The target is a ComF family protein from a Flavobacteriales bacterium, possibly just one domain of it. The site is a largely helical surface where hydrophobic side chains lie between charged ones. The binder is a 65-residue minibinder that meets it with two helices. Every structure and binding effect here comes from computation, not measurement.

Target sequence: MTRFHGDPTNPVERVFWGKLELEAATALLHFDKGGMVQHMLHRLKYKGDKEIGLELGRHMATELMACPRFGSVDLLLAVPLHPRKERQRGYNQSQVLVDGMTEVWGLPPAQQRLMRVVRTPSQTRKGRMDRWLNVKEAFDLSDVRALEGRHILLVDDVVTTGATLEGCARALQKVTGVRVSVVTVAFA

Starting binder: MSSEIKKLKEEFVEMLKELIKSYKKSGGRDDEDNREVFKLIIKIFVRVFERRVRRAERRRRRRRR

In silico complex, binder last:
Amino acid sequence: MTRFHGDPTNPVERVFWGKLELEAATALLHFDKGGMVQHMLHRLKYKGDKEIGLELGRHMATELMACPRFGSVDLLLAVPLHPRKERQRGYNQSQVLVDGMTEVWGLPPAQQRLMRVVRTPSQTRKGRMDRWLNVKEAFDLSDVRALEGRHILLVDDVVTTGATLEGCARALQKVTGVRVSVVTVAFA
Amino acid sequence: MSSEIKKLKEEFVEMLKELIKSYKKSGGRDDEDNREVFKLIIKIFVRVFERRVRRAERRRRRRRR
């Protein structure tokens, strides 16, 4: 178990120092190669084992709701999988975590989703802002305004370098007044 | 006990055996952190098992009508 949630200088926070301004960042567990945490996360990826992700999400929400740093979170979003992996697996394990968290937190299910997109030549534009994400359906005029002023919690299973989370957070922070926090199951 | 519930119990026991094996592999140390992680994962697995059993019992009651 980490002791990160209430510590603004924890190792997950430090991943993003000098890169992003986050409200809070944390992870529940230390990742342990060949250990129990890896074993549980591996089972989360199996079909039929989504129930592990739901229960883990419920536990994550219970811990974060007890922490003042996350008390103003009003929207939960899953970090998207690469489209190839999502087609292969048939689901996004981070979305399963969000589903379990939503149940406990009592927040309305998010209507917006972050998506990874492959750029085509016709989508080449001046001032590329986020090479990892293009939020197509969630960021039309009405959907973007629904995000204004929100405190969004990004959810993923494991953080290592933080590159994917950074890309997600940068895309969301272009919306006026949005604040972003991060949680993962494990810190590697 | 139904064959479905018996199968669920056997699968749950195998899940626990694999978890215990992973716990021993994590250095085999009986420190406080490893015990707390073990307790958490056990709690999750038990809750998953309980939900699966409840679902199976509902299916059996429907078939017996």

The binder's first helix lies against target G35, M36, H39 and R43. Its second runs from target M1 and H59, past M40, I52 and L56, to the acidic D49, E51 and E55. Mutations are always in the binder, and each mutant is compared with the reference, the best design so far, initially the starting binder.

## Mutant 1

In L19→W + V48→K + R55→K, the outgoing L19 rests on target M36, V48 sits against target E51 and I52, and R55 pairs with E51. With these mutations, predicted affinity falls.

The binder shifts. W19 spreads across target M36, H39, M40, R43 and I52, but K48 only grazes E51 and K55 has no stable partner. The bulky indole may displace the binder while the lysines give up useful contacts.

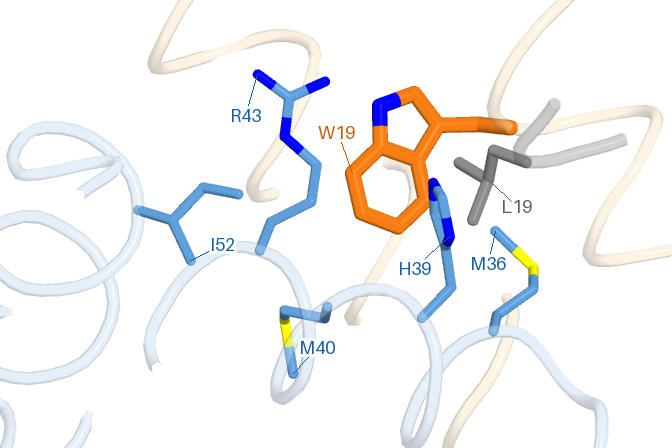
L19→W beside target M36, H39, M40, R43 and I52, with the old side chain gray, the new one orange and target residues blue. Dashes in these pictures mark polar contacts in a single prediction; the text goes by what most predictions agree on, which may be fewer bonds.

## Mutant 2

V37→I + I41→V changes a valine touching target M1 and M36 and an isoleucine touching target M36 and M40. The computed call is that binding is down.

I37 trades target M1 for target V37, and V41 keeps only M40. Moving a methyl group between these positions may spoil the fit, though either mutation could be responsible.

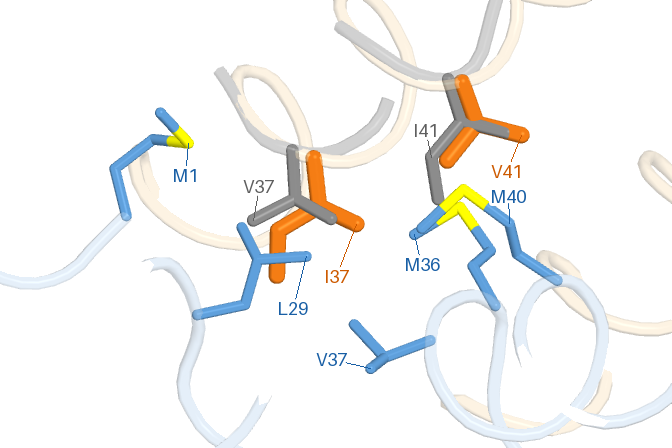
V37→I + I41→V near target M1, L29, M36, V37 and M40.

## Mutant 3

Next is S22→D + Y23→L + V48→A. S22 lies against target G35 and M36, Y23 against M36, and V48 against E51 and I52. This mutant is expected to bind about as well as the reference, which stays.

All three positions keep their partners. D22 adds a hydrogen bond to target H39, while binder R52 loses its salt bridge to E51, so gains and losses may cancel.

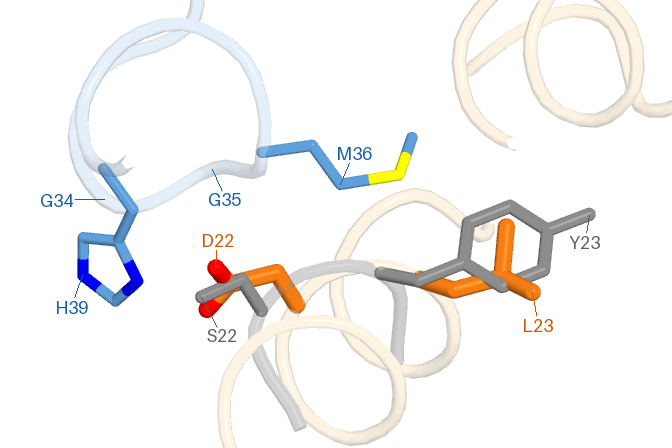
S22→D + Y23→L with target G34, G35, M36 and H39.

## Mutant 4

E36→V + L40→Q replaces a glutamate that brushes target M1 and a leucine nestled against target M1 and H59. The mutant shows poorer predicted binding.

V36 remains peripheral, Q40 loses H59, and binder V37 comes away from M1. The likelier cause is a polar amide where leucine supplied hydrophobic packing.

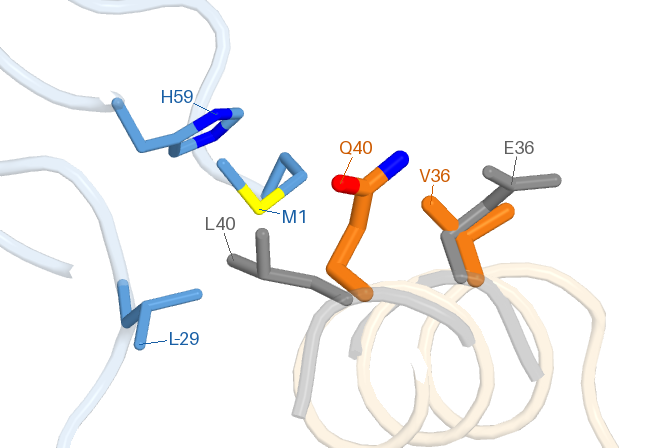
L40→Q + E36→V near target M1, L29 and H59.

## Mutant 5

In S26→Q + F45→Y, the serine hardly reaches target M36 and the phenylalanine rests on target I52. The binder is now predicted to bind more readily, and this becomes the reference.

Q26 lies against M36 and hydrogen-bonds to its backbone and to target D32. Y45 keeps I52, adds target H39 and M40, and hydrogen-bonds to H39. Binder R29 also engages target H30 and D32. Both new side chains seem to reach polar partners without sacrificing packing, and I cannot divide the credit.

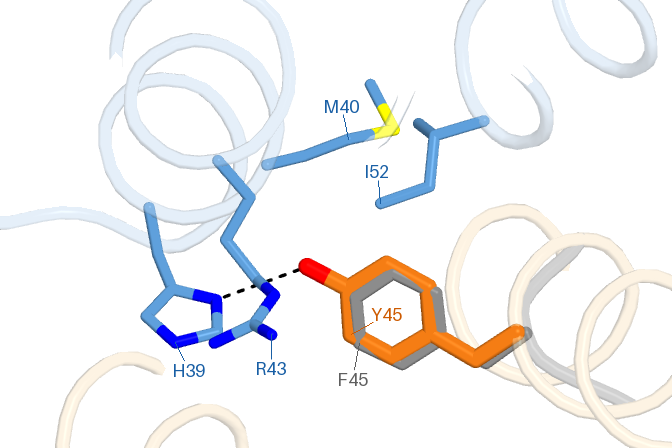
F45→Y among target H39, M40, R43 and I52.

## Mutant 6

I41→L + Y45→T + R51→W alters I41, which touches target M36, V37 and M40, and Y45, with its contacts to H39, M40 and I52. Binder R51 pairs with target E55 but sits near the like-charged target R58. Affinity is expected to drop.

L41 loses target V37, T45 scarcely reaches M40, and W51 leans on target E51. Threonine is probably too short to fill the space the ring occupied.

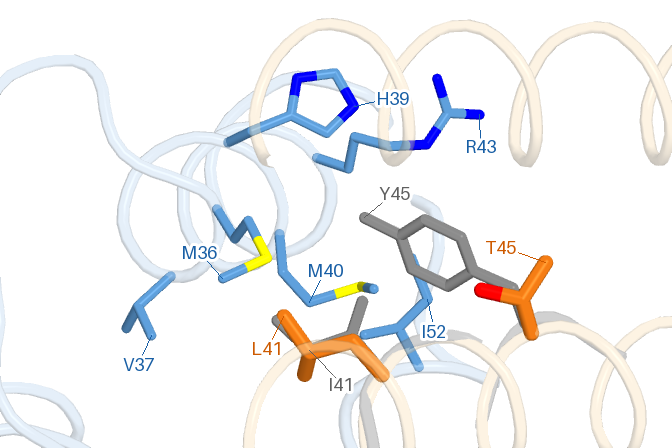
I41→L + Y45→T with target M36, V37, H39, M40, R43 and I52.

## Mutant 7

L19→I + F38→Y changes two residues that both lean on target M36. The prediction here is weaker binding.

Both replacements still touch M36. Elsewhere binder E18 loses target H39 and S22 loses G35, while the second helix picks up contacts. The first helix may sit less well, but the contacts offer no clear explanation.

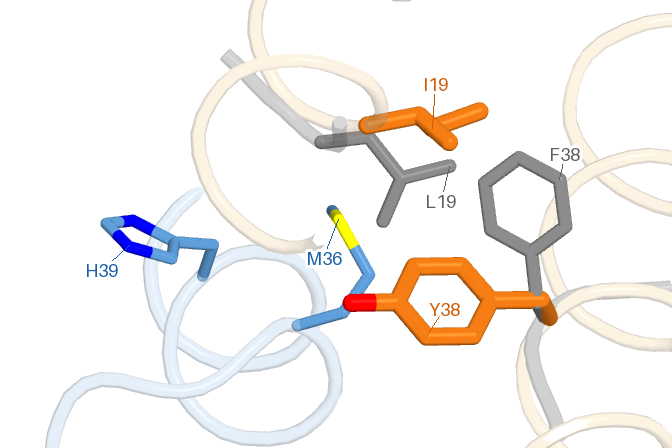
L19→I + F38→Y beside target M36 and H39.

## Mutant 8

In S22→D + L40→F + R51→G, S22 touches target G35 and M36, L40 touches M1 and H59, and R51 pairs with target E55 close to R58. The model says this mutant should bind more tightly, and it becomes the reference, keeping Q26 and Y45.

F40 retains its partners and extends to target L28, L29 and L56. D22 hydrogen-bonds to H39, which binder E18 releases. G51 gives up both the salt bridge and the nearby repulsion. The ring filling a hydrophobic patch is my favored explanation, since D22 brought no net gain in mutant 3, but F40 is not tested alone.

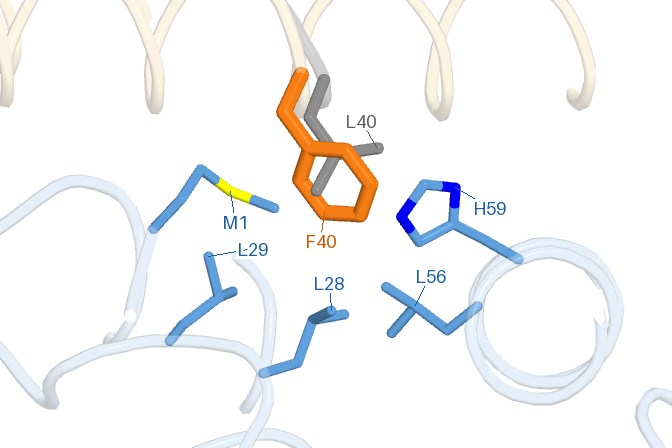
L40→F against target M1, L28, L29, L56 and H59.

## Mutant 9

F38→E + F40→T replaces the ring on target M36 and the ring spanning target M1, L28, L29, L56 and H59. The mutant shows far poorer predicted binding.

T40 holds only M1 and H59. E38 still touches M36, but binder D22 loses M36 and H39. Stripping the leucine patch of its cover and putting a carboxylate against methionine could both be costly.

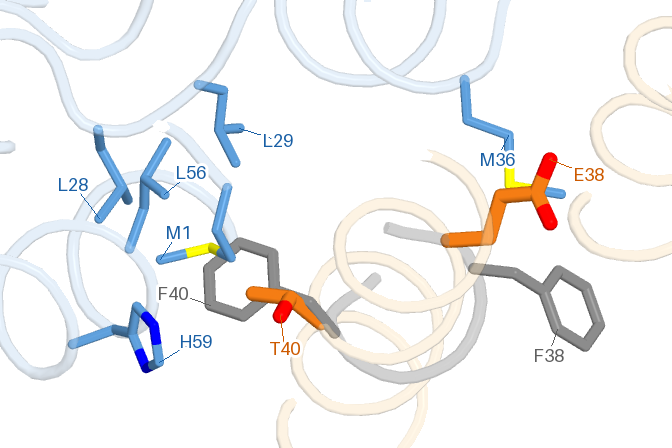
F40→T + F38→E with target M1, L28, L29, M36, L56 and H59.

## Mutant 10

Now take Y23→M + E36→F + R47→K. Y23 touches target M36 and R47 touches E55, while binder E36 here lies against target M1 and pairs with R3. In the model, the binder engages the target less readily.

M23 and K47 keep their partners, but F36 retains only M1, and binder Q26 loses its hydrogen bond to the M36 backbone. Losing these polar links plausibly explains the decline.

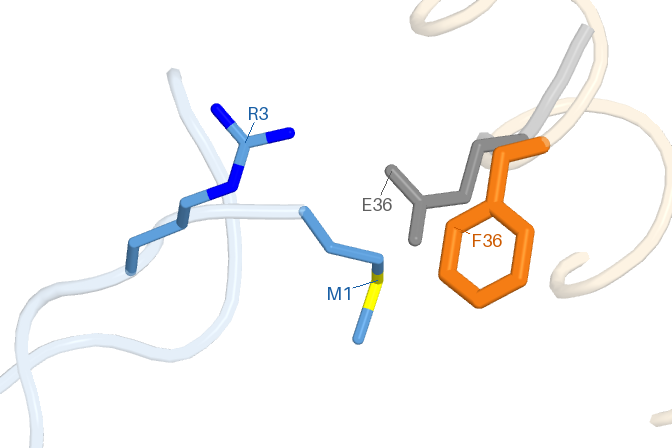
E36→F beside target M1 and R3.

## Mutant 11

F40→Q + I44→V + V48→K runs along one face of the second helix. F40 covers the patch around target L28 and L29, I44 touches E55 and L56, and V48 touches E51, I52 and E55. With these mutations, predicted affinity falls sharply.

The model cannot place this mutant reliably, so its contacts are unknown. Q40 and K48 each appeared in an earlier loser, and this face probably needs its hydrophobic character.

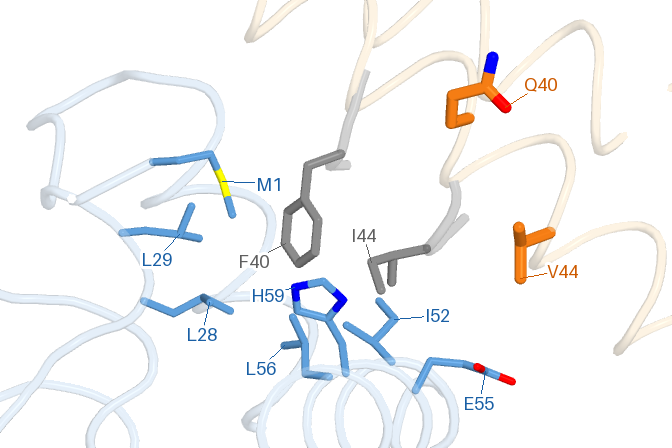
F40→Q + I44→V, laid onto the reference pose, near target M1, L28, L29, I52, E55, L56 and H59.

## Mutant 12

E14→Q + R29→P changes a first-helix residue and a loop residue, neither in steady contact with the target in this reference. The computed call is that binding is flat.

Neither replacement finds a partner. The contacts R29 made in mutant 5 are already gone, which may be why proline is tolerated.

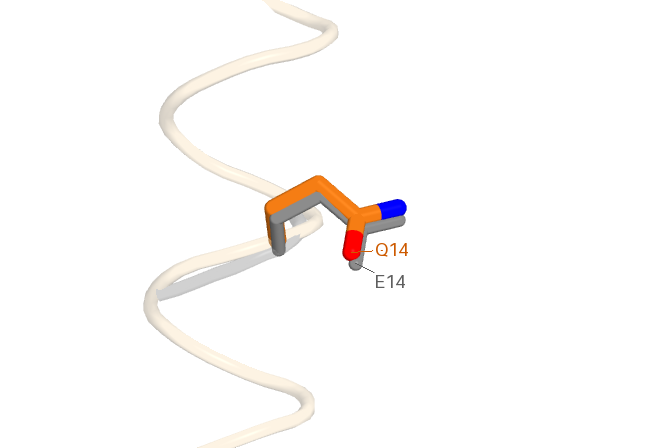
E14→Q, with no target residue close enough to draw.

## Mutant 13

In E18→D + L19→I + R55→E, E18 pairs with target R43, L19 touches M36, and R55 pairs with target E51. This mutant is expected to match the reference.

D18 preserves its salt bridge and touches H39, I19 stays on M36, and binder E55 has no stable partner. The bridge from position 55 looks dispensable, and I19 is tolerable in this setting, despite mutant 7.

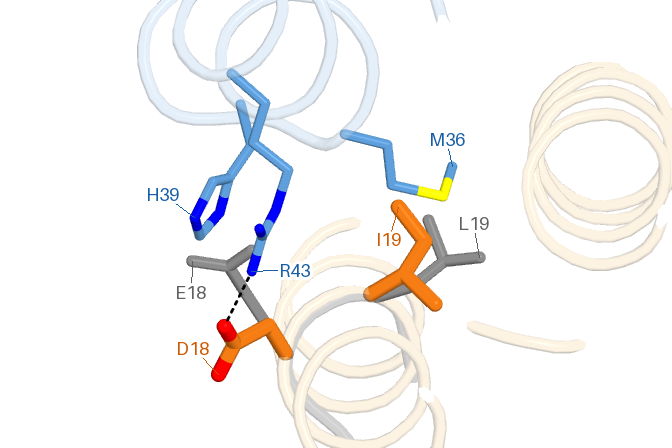
E18→D + L19→I with target M36, H39 and R43.

## Mutant 14

E18→Q + F38→Y + R52→K alters the partners of target R43 and M36, plus an arginine that bridges target D49 and E51 and hydrogen-bonds to the G48 backbone. Predicted binding is essentially unchanged.

Q18 moves to H39 and Y38 stays on M36. K52 keeps the D49 bridge but merely touches E51. Binder E11 takes over the pairing with R43, perhaps compensating. With I19 and Y38 each tolerated here, mutant 7 may reflect their combination or its older background.

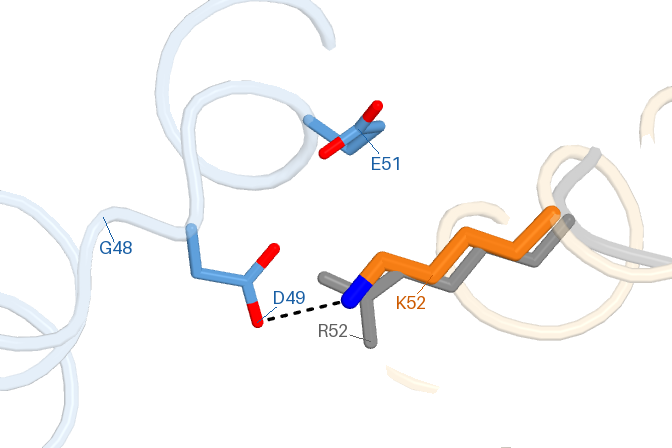
R52→K near target G48, D49 and E51.

## Mutant 15

In E11→D + I41→V, E11 has no regular partner, whereas I41 touches target M36, V37 and M40. The binder is predicted to bind much as before.

D11 stays free and V41 keeps only M40, as in mutant 2. That casts suspicion on V37→I for the earlier loss, although the reference has since changed.

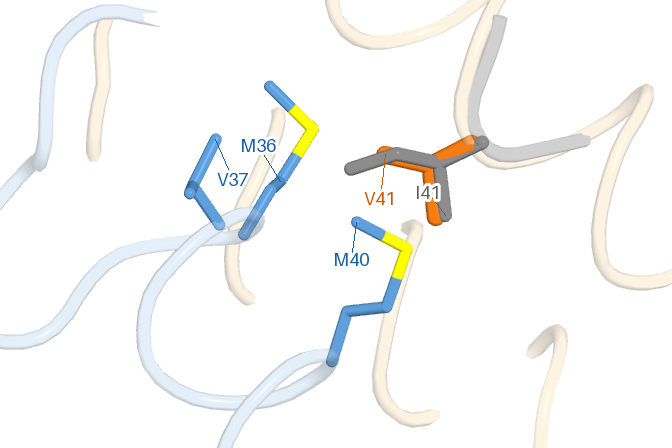
I41→V beside target M36, V37 and M40.

## Mutant 16

K39→R + V48→A changes a lysine off the interface and the valine against target E51, I52 and E55. Predicted affinity holds steady.

R39 finds no partner, and A48 keeps E51 and I52. As in mutant 3, binder R52 loses its bridge to E51 without evident cost. A small nonpolar side chain seems sufficient at 48.

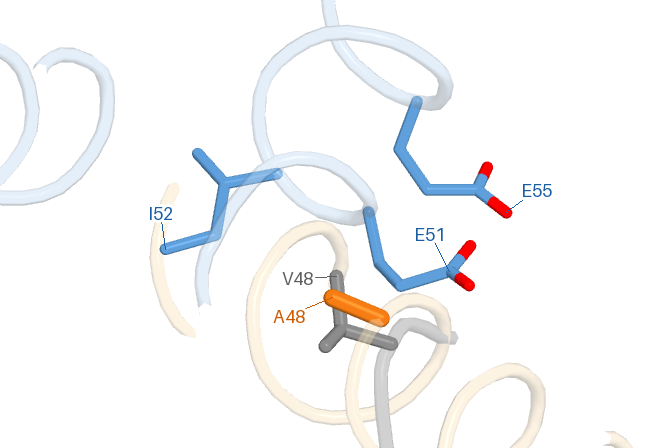
V48→A with target E51, I52 and E55.

## Mutant 17

K43→R + R47→K swaps a lysine that skims target H59 and an arginine lying against target E55. The prediction is for little change in binding.

Binder R43 makes no lasting contact, and K47 stays on E55. Both swaps preserve charge, and the tolerance of K47 points to the other mutations in mutant 10.

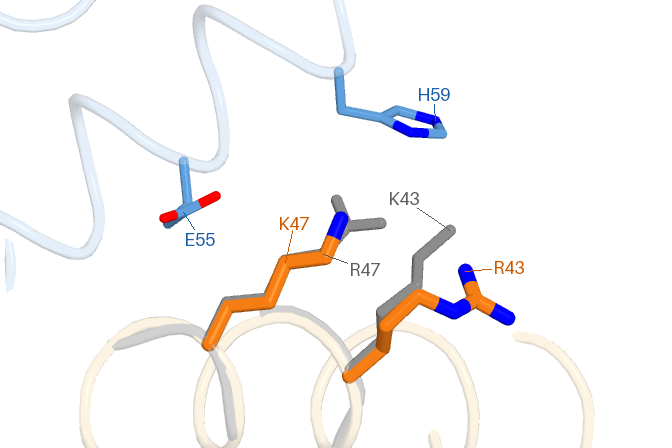
R47→K + K43→R near target E55 and H59.

## The resulting design

The best design is mutant 8, carrying S22→D + S26→Q + L40→F + F45→Y + R51→G. It is predicted to bind better than the start, with a confidently modelled interface.

Final binder: MSSEIKKLKEEFVEMLKELIKDYKKQGGRDDEDNREVFKFIIKIYVRVFEGRVRRAERRRRRRRR

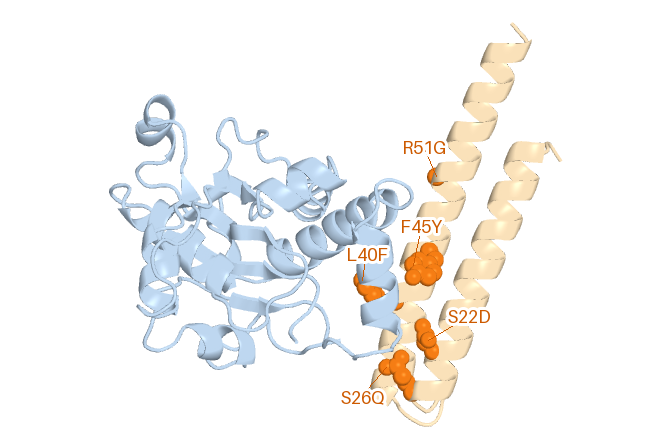
The final complex, with the target pale blue, the binder pale orange and side chains that differ from the start as orange spheres.

## What this target wants

The predictions favor a hydrophobic face on the binder's second helix: phenylalanine at 40 over target M1, L28, L29, L56 and H59, aliphatic residues at 41 and 44, tyrosine at 45 against target M40 and I52, and valine or alanine at 48. Target M36 is best surrounded by nonpolar or aromatic side chains at binder 19, 23, 37 and 38.

Around that core, they favor polar groups with enough reach: binder Q26 to target D32 and the M36 backbone, D22 to target H39, and E36 to target R3. The salt bridges from binder 18, 52 and 55 are more negotiable, and the best design does without the one from 51.

The changes to avoid are polar residues at 40, glutamate at 38, threonine at 45, lysine at 48 and tryptophan at 19, with caution over isoleucine at 37 and hydrophobic residues at 36. Each was tried alongside other mutations, so its individual cost remains an inference.